# Antibody side chains at a helical surface of a bacterial nucleotidyltransferase domain

The surface covered by this antibody Fv centres on a helix near the N-terminus of the target, a bacterial nucleotidyltransferase domain-containing protein. The helix presents tyrosines, small hydroxyl side chains and charges of both signs. A serine-bearing loop and the partly hydrophobic C-terminal segment flank it.

Target sequence: MDDTYIYSLAEEIKRKFNPEKIILFGSYAYGTPGEDSDIDLLVIMDTDLSVKEQAFLIRRELNSSIPIDILVKTPGEIEERFKLGDFFIKKIIEKGIVL

Starting Fv: VH: DVQLQESGPSLVKPSQTLSLTCSVTGDSVDARLWSWIRKFPGNRLEYMGYVFALGRTGYNPSLKSRISITRDTSKNQYYLDLNSVTTEDTATYYCANGLLDYWGQGTLVTVSA VL: DIVLTQSPATLSVTPGNSVSLSCRASQSLFSHLHWYQQKSHESPRLLIKFADDLESGIPSRFSGSGSGTDFTLSINSVETEDFGMYFCQQSYSSPFTFGGGTKLEIK

This is the structural model for those sequences.
Amino acid sequence: MDDTYIYSLAEEIKRKFNPEKIILFGSYAYGTPGEDSDIDLLVIMDTDLSVKEQAFLIRRELNSSIPIDILVKTPGEIEERFKLGDFFIKKIIEKGIVL
Amino acid sequence: DVQLQESGPSLVKPSQTLSLTCSVTGDSVDARLWSWIRKFPGNRLEYMGYVFALGRTGYNPSLKSRISITRDTSKNQYYLDLNSVTTEDTATYYCANGLLDYWGQGTLVTVSA
Amino acid sequence: DIVLTQSPATLSVTPGNSVSLSCRASQSLFSHLHWYQQKSHESPRLLIKFADDLESGIPSRFSGSGSGTDFTLSINSVETEDFGMYFCQQSYSSPFTFGGGTKLEIK
């Protein structure tokens, strides 16, 4: 487990993109990561781009030897999905590690 | 603004446990990553370890399981325990945030009979 | 552990001249390399984050460059307050490690 590396990646994202919040989820947060496991990050931020385009931009700016999966959601999207009972979003919010 | 301040004894006898406290203001110790570093005579810096979210810890293998880092979220403090010290553990001890942006002022601990 | 080798160990310079300090890593860090200054009786002070990103409040005569395994801290027109120890530190792999330091002293 390389908590320091994950923390360092999150700080790079914060510096370059100034998100509202970054949450680690998936196997690195609450599972047992394998050799091919991705680092899964939820980046909550406002953006003028589509969330898919914003995620691509963030991923492009990072150089990492460990595969990284970036998911961008706006604060409004998070509130909406949480109210609707989206179990994927609820798990991340409730069990994820805020960075 | 994050502020960190080390406290604890300045003199410890060999074979005892060195125990230090870092008091944090401006951020919470139950989030992020919080570190201990030491500087030996001769200007060598050694990263000792951290406490992270959910109480996860990581320690420098060089400390051979002599080290324990814990936290108390109600006091917003985290702690270093280093067991079975020798004179080679004489150093200035620093606490610092995760990427070592903010450091405490440091506290000199001398291990001497 | 990732070994960081700093050179030279000591660098004597006349104020007004420029210097470069080297840090080499035993494996690629990508850009996860940081530079600190430590003067006598002070805590380390962050100068450069992520190889080349100058920290807020640090004079523009300081700059960083490099990636992978070879990194450089440059000080243009050294001033008397710049004398002291300089350390590189990597945040790529646990545990974090530091270079052995370069002492910058007046010639």
């Amino acid at each position: 487990m390389d908590d320091t590396y994950i923390y360092s990646l999150a700080e790079e994202i914060k510096r370059k993109f100034n998100p509202e919040k970054i949450i680690l989820f998936g196997s690195y947060a609450y599972g047992t990561p394998g050799e091919d496991s991705d680092i899964d990050l939820l980046v909550i931020m406002d953006t003028d781009l589509s969330v898919k385009e914003q995620a691509f931009l963030i991923r492009r700016e990072l150089n990492s030897s460990i595969p990284i999966d970036i998911l961008v959601k706006t604060p409004g999207e998070i509130e909406e999905r949480f109210k609707l009972g989206d179990f994927f979003i609820k798990k991340i919010i409730e069990k994820g590690i805020v960075l | 603004d994050v502020q960190l301040q080390e406290s604890g004894p300045s003199l410890v006898k060999p074979s005892q446990t060195l125990s230090l406290t870092c008091s944090v203001t401006g951020d919470s110790v139950d989030a992020r990553l919080w570190s201990w570093i030491r500087k030996f005579p001769g200007n060598r810096l050694e990263y000792m370890g951290y406490v992270f979210a959910l109480g996860r810890t990581g320690y420098n293998p060089s400390l051979k399981s002599r080290i324990s880092i814990t936290r108390d979220t109600s006091k917003n403090q985290y702690y270093l325990d280093l067991n079975s010290v020798t004179t080679e553990d004489t150093a200035t001890y620093y606490c610092a945030n995760g990427l070592l942006d903010y450091w405490g002022q440091g506290t000199l601990v001398t291990v001497s009979a | 552990d990732i070994v960081l080798t700093q050179s030279p160990a000591t660098l004597s310079v006349t104020p007004g001249n420029s210097v470069s300090l080297s840090c080499r890593a035993s494996q690629s860090l990508f850009s996860h390399l940081h530079w600190y200054q430590q003067k006598s009786h002070e805590s380390p002070r962050l100068l450069i984050k992520f190889a080349d990103d100058l920290e807020s409040g640090i004079p523009s005569r300081f700059s960083g460059s490099g990636s992978g395994t070879d990194f450089t801290l440059s000080i243009n027109s050294v001033e008397t307050e710049d004398f002291g120890m300089y350390f590189c530190q990597q945040s790529y792999s646990s545990p974090f490690t530091f270079g052995g330091g370069t002492k910058l002293e007046i010639k």

All structures and effects on binding are computational judgements drawn from a predicted interface, not measurements. Residues are numbered sequentially along each chain, without an antibody numbering scheme. Each design is made from, and compared with, the best one so far, called the reference, which is initially the starting Fv.

## The charged edges of the helix

The first design puts serine in place of heavy-chain Arg32 and isoleucine in place of light-chain Phe50. The prediction is that binding deteriorates. In the reference, Arg32 of CDR-H1 rests against target Tyr7, close to the like charge of target Lys14, while Phe50 of CDR-L2 covers target Glu12 and Arg15. The variant cannot be placed reliably, so its contacts are unknown, but lost packing may outweigh any relief of repulsion.

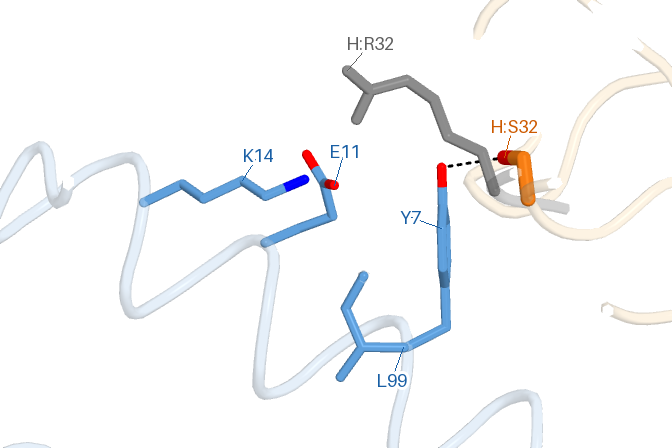
Serine (orange) in place of heavy-chain Arg32 (gray), with target Tyr7, Glu11 and Lys14 (blue). Here and below, any dashes link polar atoms that lie close in one sampled model; a bond that most other predictions lack is treated as absent in the text.

With glutamate in place of heavy-chain Arg32 and leucine in place of heavy-chain Arg56, affinity is estimated to be far lower than that of the reference. Arg56 of CDR-H2 forms a salt bridge with target Asp3, lies against target Met1 and hydrogen-bonds to the target backbone at Tyr28 and Ala29. Leucine can supply none of those polar bonds. Glutamate might in principle complement target Lys14, but no dependable structure emerges to show this.

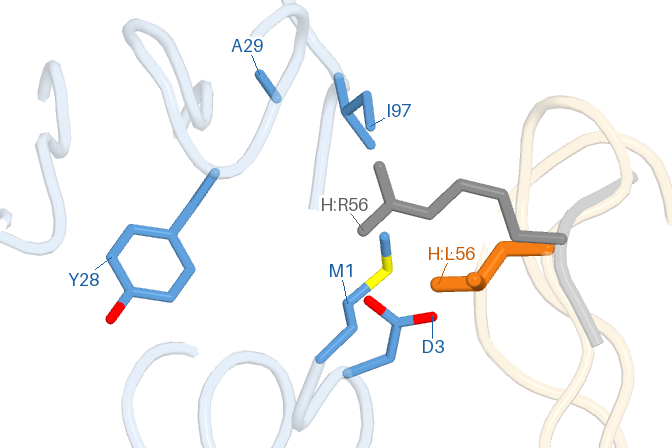
Leucine in place of heavy-chain Arg56, overlaid on the reference pose near target Asp3, Tyr28 and Ala29.

Leucine in place of heavy-chain Arg32, paired with proline in place of light-chain Phe50, likely loses to the reference on binding by a wide margin. The binding geometry is uncertain. Leucine could plausibly pack against target Tyr7, but proline offers no aromatic face to target Glu12 and Arg15 and may distort CDR-L2.

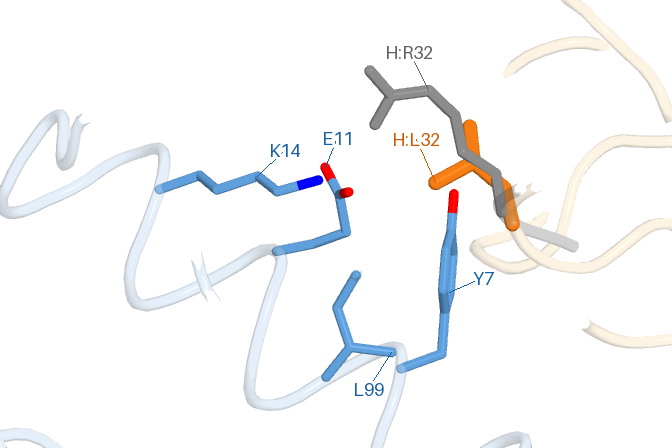
Leucine in place of heavy-chain Arg32, beside target Tyr7, Glu11 and Lys14.

Modelling glutamine in place of heavy-chain Arg56 with isoleucine in place of light-chain Phe50 suggests much poorer binding. Glutamine can donate hydrogen bonds, but it is shorter than arginine and has no charge to pair with target Asp3. The ring over target Glu12 and Arg15 also disappears. No trustworthy complex results, and either swap could account for the decline.

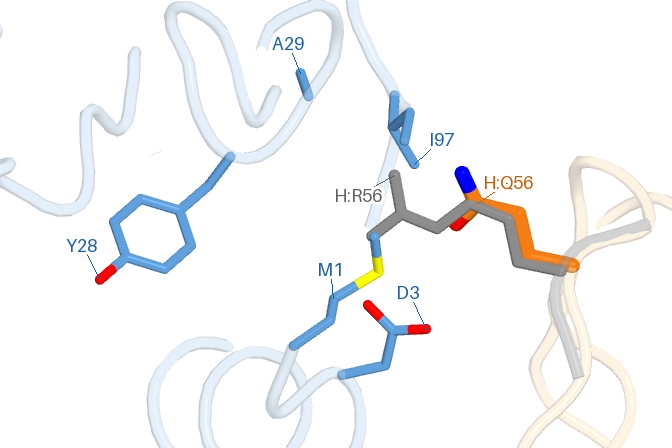
Glutamine in place of heavy-chain Arg56, superimposed on the reference pose with target Asp3, Tyr28 and Ala29.

## Aromatic contacts around the helix

A design with asparagine in place of heavy-chain Phe52 and tryptophan in place of heavy-chain Gly98 is probably a much weaker binder than the reference. Phe52 of CDR-H2 spans target Asp3, Ile97 and Leu99, whereas Gly98 of CDR-H3 only grazes target Tyr7. The new contacts are unresolved, but a small amide seems ill suited to the hydrophobic patch, and an indole may not fit where glycine sits.

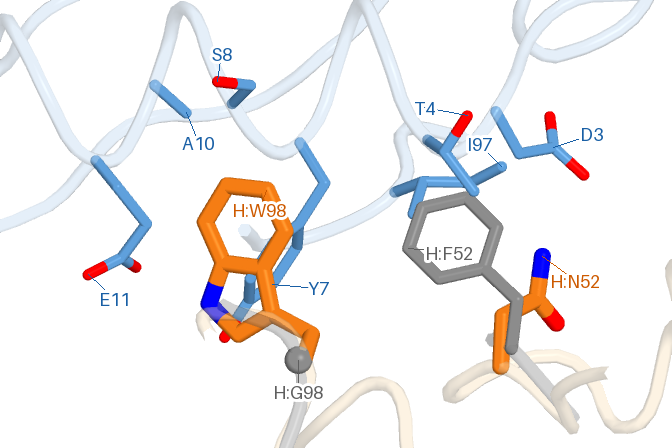
Asparagine in place of heavy-chain Phe52 and tryptophan in place of heavy-chain Gly98, overlaid on the reference pose near target Asp3, Tyr7 and Ile97.

For leucine in place of heavy-chain Phe52 and arginine in place of light-chain Phe30, the computed result is that binding deteriorates sharply. Leucine stays hydrophobic but may cover less of target Ile97 and Leu99. In CDR-L1, a flexible cation replaces the ring that lies against target Asn63. Both explanations are tentative because the variant has no well-defined placement.

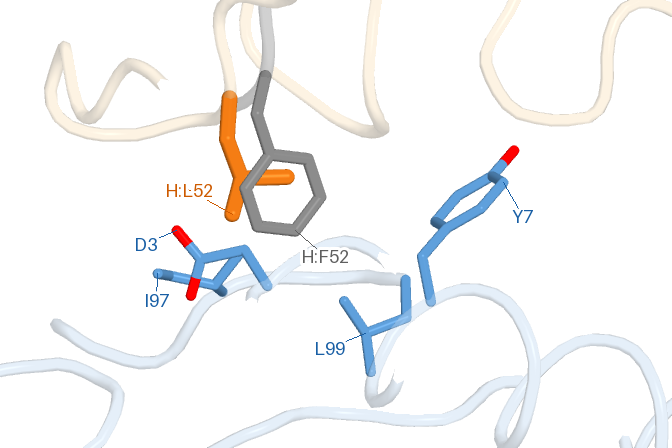
Leucine in place of heavy-chain Phe52, with target Asp3, Tyr7, Ile97 and Leu99.

Histidine in place of heavy-chain Tyr50 and arginine in place of light-chain Ser91 give an estimated affinity far below that of the reference. Tyr50 hydrogen-bonds to target Asp3 and packs against it and target Thr4, while Ser91 of CDR-L3 bonds to target Ser8. Histidine may be too short for the first site and arginine too large for the second, although the modelled complex is too uncertain to confirm either.

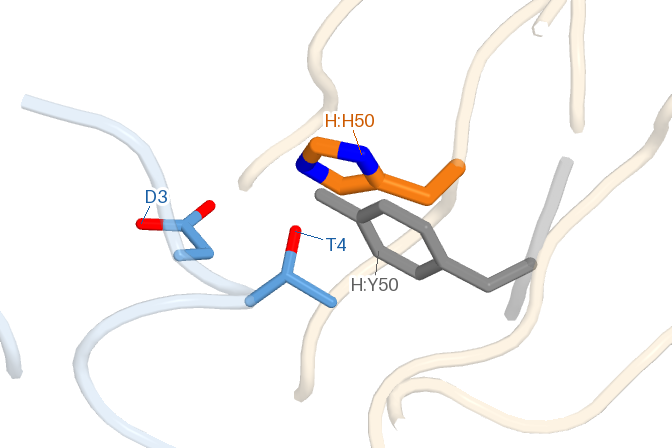
Histidine in place of heavy-chain Tyr50, near target Asp3 and Thr4.

Against the reference, histidine in place of light-chain Phe50 with tryptophan in place of light-chain Tyr92 likely loses heavily on binding. Tyr92 of CDR-L3 leans on target Tyr5 and hydrogen-bonds to target Ser65. Both swaps retain a ring, yet no reliable arrangement is found, which suggests that aromatic character alone is not enough for at least one of these positions.

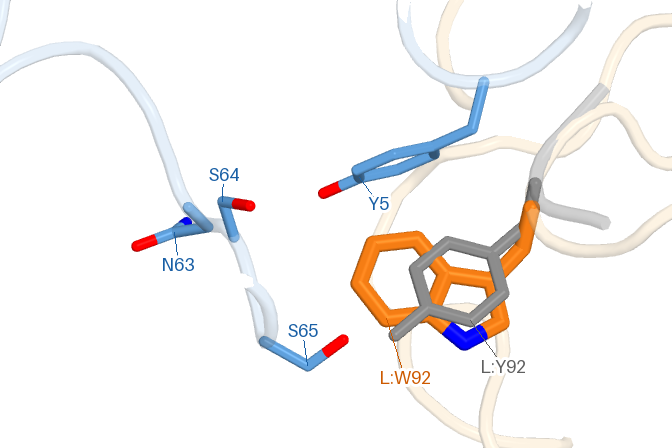
Tryptophan in place of light-chain Tyr92, laid over the reference pose beside target Tyr5 and Ser65.

## The helix face and the N-terminus

Evaluating methionine in place of heavy-chain Leu33 and asparagine in place of light-chain Ser94 points to poorer predicted binding. Leu33 of CDR-H1 sits against target Thr4 and Tyr7, and Ser94 of CDR-L3 has only marginal contact with target Asp2 and Thr4. A branched side chain may fit the helix better than flexible methionine, but the variant's contacts cannot be established.

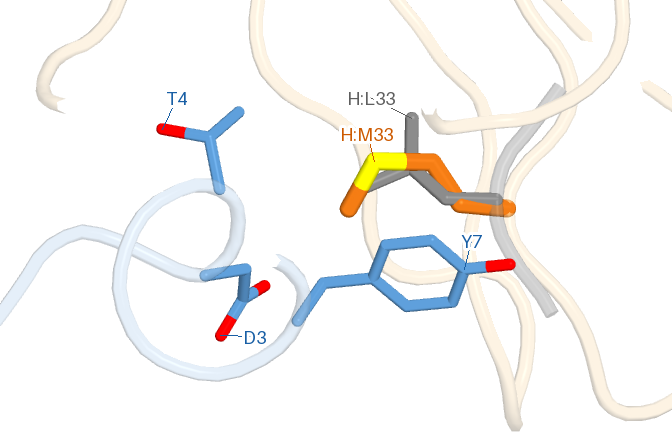
Methionine in place of heavy-chain Leu33, with target Asp3, Thr4 and Tyr7.

With asparagine in place of light-chain Ser31 and histidine in place of light-chain Ser94, the design is predicted to bind about as well as the reference. Both serines merely brush the target. Asn31 now hydrogen-bonds to target Glu12, and His94 meets target Met1. Target Arg15 also gains packing from light-chain Lys49 and a salt bridge from light-chain Glu55. These added contacts do not explain the tie, and the swaps are not retained.

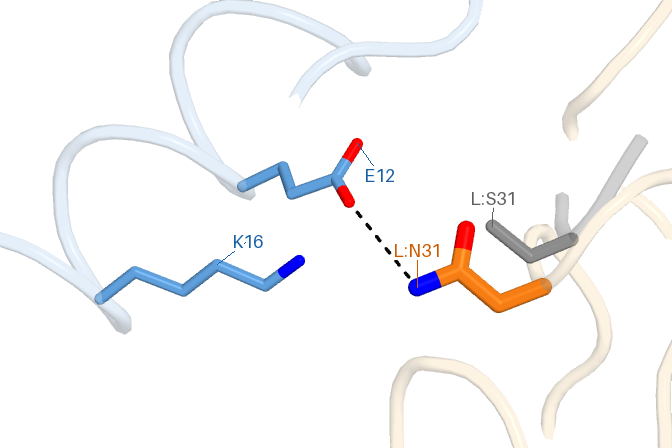
Asparagine in place of light-chain Ser31, near target Glu12 and Lys16.

The forecast for phenylalanine in place of heavy-chain Gly98 and threonine in place of light-chain Ser93 is that binding deteriorates greatly. Gly98 is only just within reach of target Tyr7, as Ser93 is of target Asp2 and Thr4, so little direct contact is at stake. The variant lacks a credible pose. Crowding or an altered CDR-H3 backbone is a possible cause.

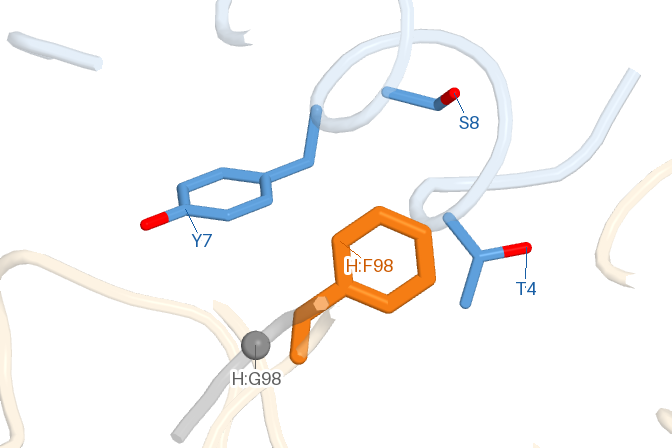
Phenylalanine in place of heavy-chain Gly98, with target Thr4, Tyr7 and Ser8.

Proline in place of heavy-chain Gly98 and alanine in place of heavy-chain Leu99 leave the estimated affinity far lower than the reference's. This leucine lies across target Tyr7, Ser8 and Glu11, a span that alanine cannot match, and proline restricts a backbone that glycine leaves free. Either change could unseat CDR-H3, though the resulting interface is undetermined.

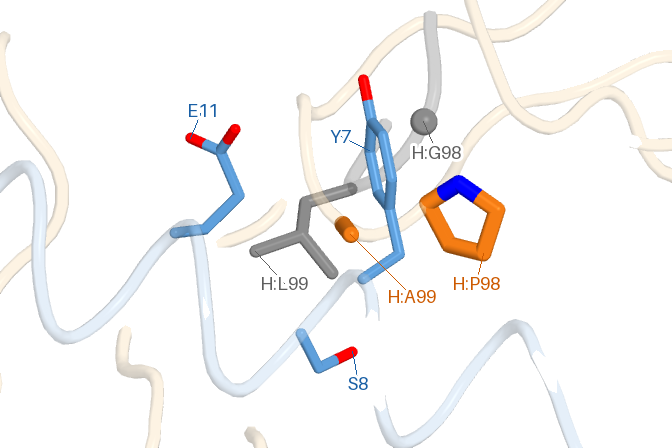
Alanine in place of heavy-chain Leu99 and proline in place of heavy-chain Gly98, beside target Tyr7, Ser8 and Glu11.

## The C-terminal segment and the serine loop

Arginine in place of heavy-chain Leu54, together with methionine in place of light-chain Tyr92, likely wins on binding against the reference. Leu54 of CDR-H2 only packs against target Ile97. Arg54 preserves that contact and adds hydrogen bonds to the target backbone at Lys95 and Gly96. Met92 stays on target Tyr5 but gives up the bond to target Ser65, and heavy-chain Phe52 gains contact with target Tyr7. Arginine's aliphatic stem and hydrogen-donating tip plausibly suit this edge, although its effect is not isolated. Both swaps enter the new reference.

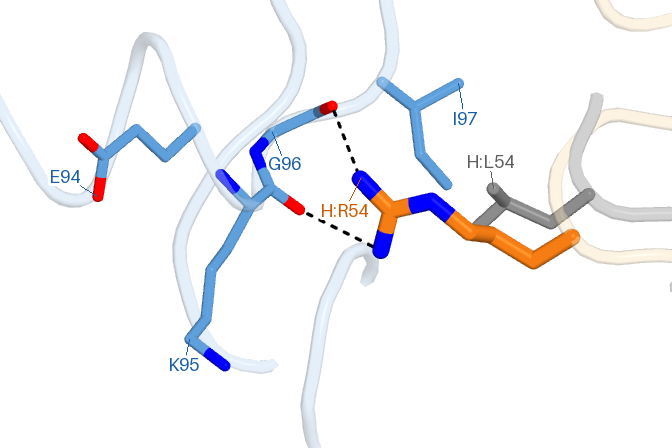
Arginine in place of heavy-chain Leu54, with target Lys95, Gly96 and Ile97.

Modelling aspartate in place of light-chain Phe30 and methionine in place of light-chain Phe96 suggests better binding. Where Phe30 rests on target Asn63 and Ser64 in the reference, Asp30 hydrogen-bonds to both the backbone and the side chain of target Ser65. A carboxylate may match this polar loop better than a phenyl ring does. Met96 keeps its predecessor's contact with target Thr4, while heavy-chain Leu33 and Tyr50 lose theirs. Light-chain His32 and Phe50 gain packing against target Tyr5 and Ser8, respectively, and light-chain Lys49 approaches the like charge of target Arg15. The two swaps, whose contributions cannot be separated, are carried forward into the reference.

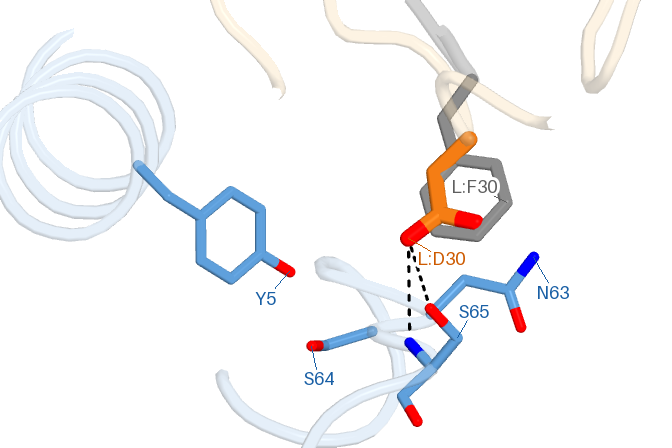
Aspartate in place of light-chain Phe30, beside target Asn63, Ser64 and Ser65.

## The middle of the helix

Versus this reference, a design with serine in place of heavy-chain Leu99 and leucine in place of light-chain Phe50 is probably by far the weaker binder. Heavy-chain Leu99 covers target Tyr7, Ser8 and Glu11, and Phe50 now extends over target Ser8, Glu11, Glu12 and Arg15. The prediction settles on no clear complex, but shrinking both side chains presumably uncovers much of the helix.

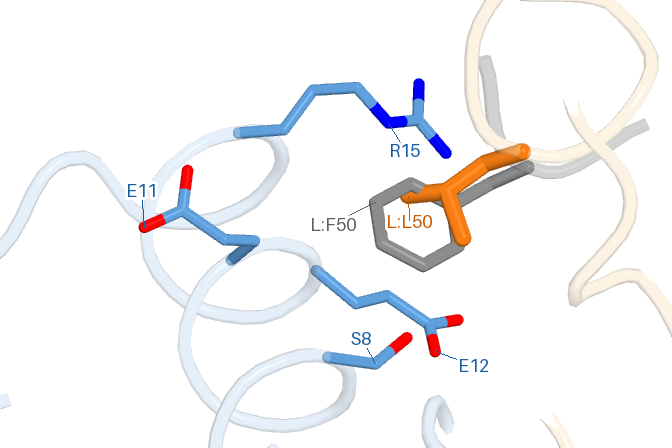
Leucine in place of light-chain Phe50, with target Ser8, Glu11, Glu12 and Arg15.

For lysine in place of heavy-chain Leu33 and leucine in place of light-chain His32, binding is expected to deteriorate severely. His32 of CDR-L1 packs against target Tyr5, Ser8 and Leu9 and hydrogen-bonds to target Ser8 and Glu12. Leu32 retains only the Tyr5 and Ser8 packing. Light-chain Ser31 also loses a bond to target Glu12, and heavy-chain Arg32 leaves target Tyr7. Lys33 stays on target Tyr7 and adds a bond to target Thr4, while light-chain Ser91 gains a backbone bond to target Ser8 and heavy-chain Arg54 packs against target Lys95. The losses, perhaps especially the polar ones, appear to outweigh these gains.

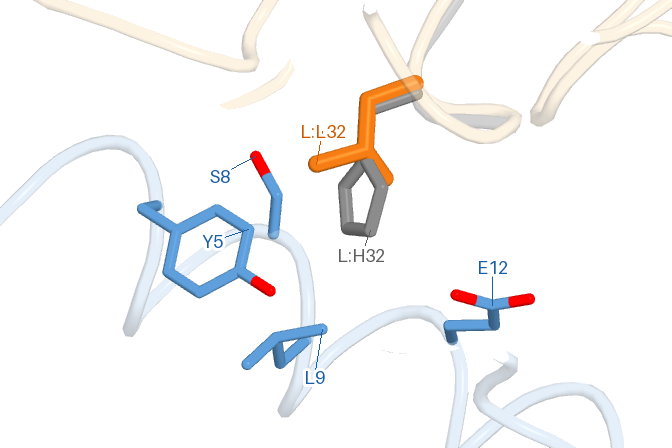
Leucine in place of light-chain His32, near target Tyr5, Ser8, Leu9 and Glu12.

## The flanks of the site

With isoleucine in place of heavy-chain Arg54 and leucine in place of light-chain Met92, affinity is estimated to be lower than that of the reference. The new residues still touch target Ile97 and Tyr5, respectively, but the bonds to the target backbone at Lys95 and Gly96 vanish. Heavy-chain Ala53 also loses contact with target Ile97, as does light-chain Phe50 with target Ser8. The result fits a role for arginine's hydrogen bonds, though position 92 again changes alongside it.

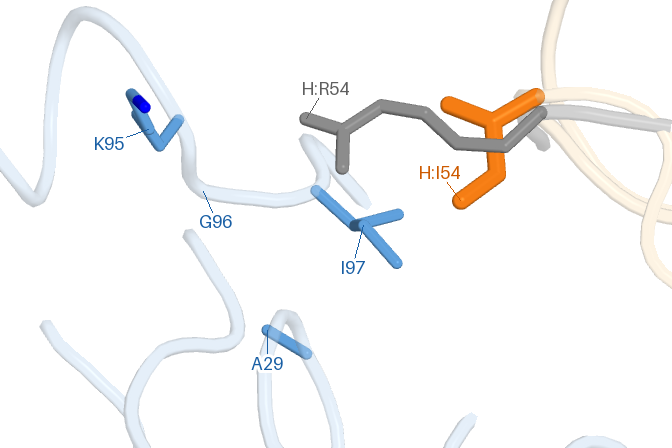
Isoleucine in place of heavy-chain Arg54, with target Lys95, Gly96 and Ile97.

## The interface as a whole

The best design carries heavy-chain Arg54 and light-chain Asp30, Met92 and Met96. It is predicted to bind far better than the starting Fv, and its interface is modelled with confidence.

Final Fv: VH: DVQLQESGPSLVKPSQTLSLTCSVTGDSVDARLWSWIRKFPGNRLEYMGYVFARGRTGYNPSLKSRISITRDTSKNQYYLDLNSVTTEDTATYYCANGLLDYWGQGTLVTVSA VL: DIVLTQSPATLSVTPGNSVSLSCRASQSLDSHLHWYQQKSHESPRLLIKFADDLESGIPSRFSGSGSGTDFTLSINSVETEDFGMYFCQQSMSSPMTFGGGTKLEIK

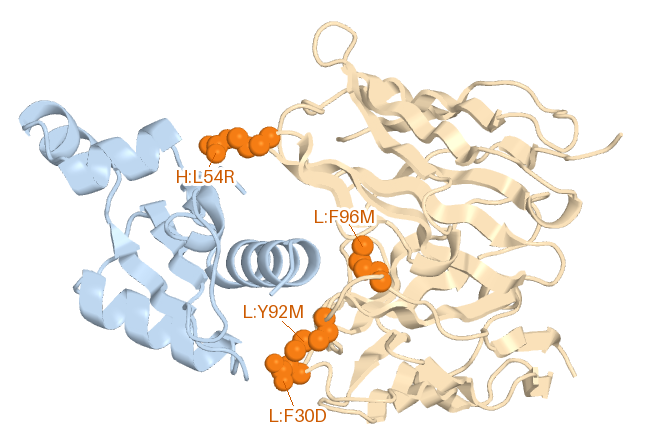
The final complex, with the target in pale blue, the binder in pale orange and side chains that differ from the start as orange spheres.

Along the helix, the predictions favor close packing combined with hydrogen bonds. Heavy-chain Arg32, Leu33 and Leu99 meet target Tyr7, and light-chain Phe50 lays a ring across the stretch from target Ser8 to Arg15. Polar light-chain Ser31, His32 and Ser91 bond to target Ser8 or Glu12, and the methionines at light-chain 92 and 96 provide nonpolar contact with target Tyr5 and Thr4. Charges are matched at both ends: heavy-chain Arg56, supported by Tyr50, engages target Asp3, while light-chain Asp53 and Glu55 pair with target Arg15.

On the flanks, the favored design has an aromatic ring at heavy-chain 52 over target Ile97 and Leu99, a long hydrogen-bond donor at heavy-chain 54 for the adjacent backbone, and a short acceptor at light-chain 30 for target Ser65. The predictions argue against bulk or proline at heavy-chain Gly98, smaller residues at heavy-chain 52 and 99, neutralizing heavy-chain Arg56, and replacing heavy-chain Arg32 or light-chain His32 or Phe50. Because every design changes two residues at once, each single-position preference remains an inference.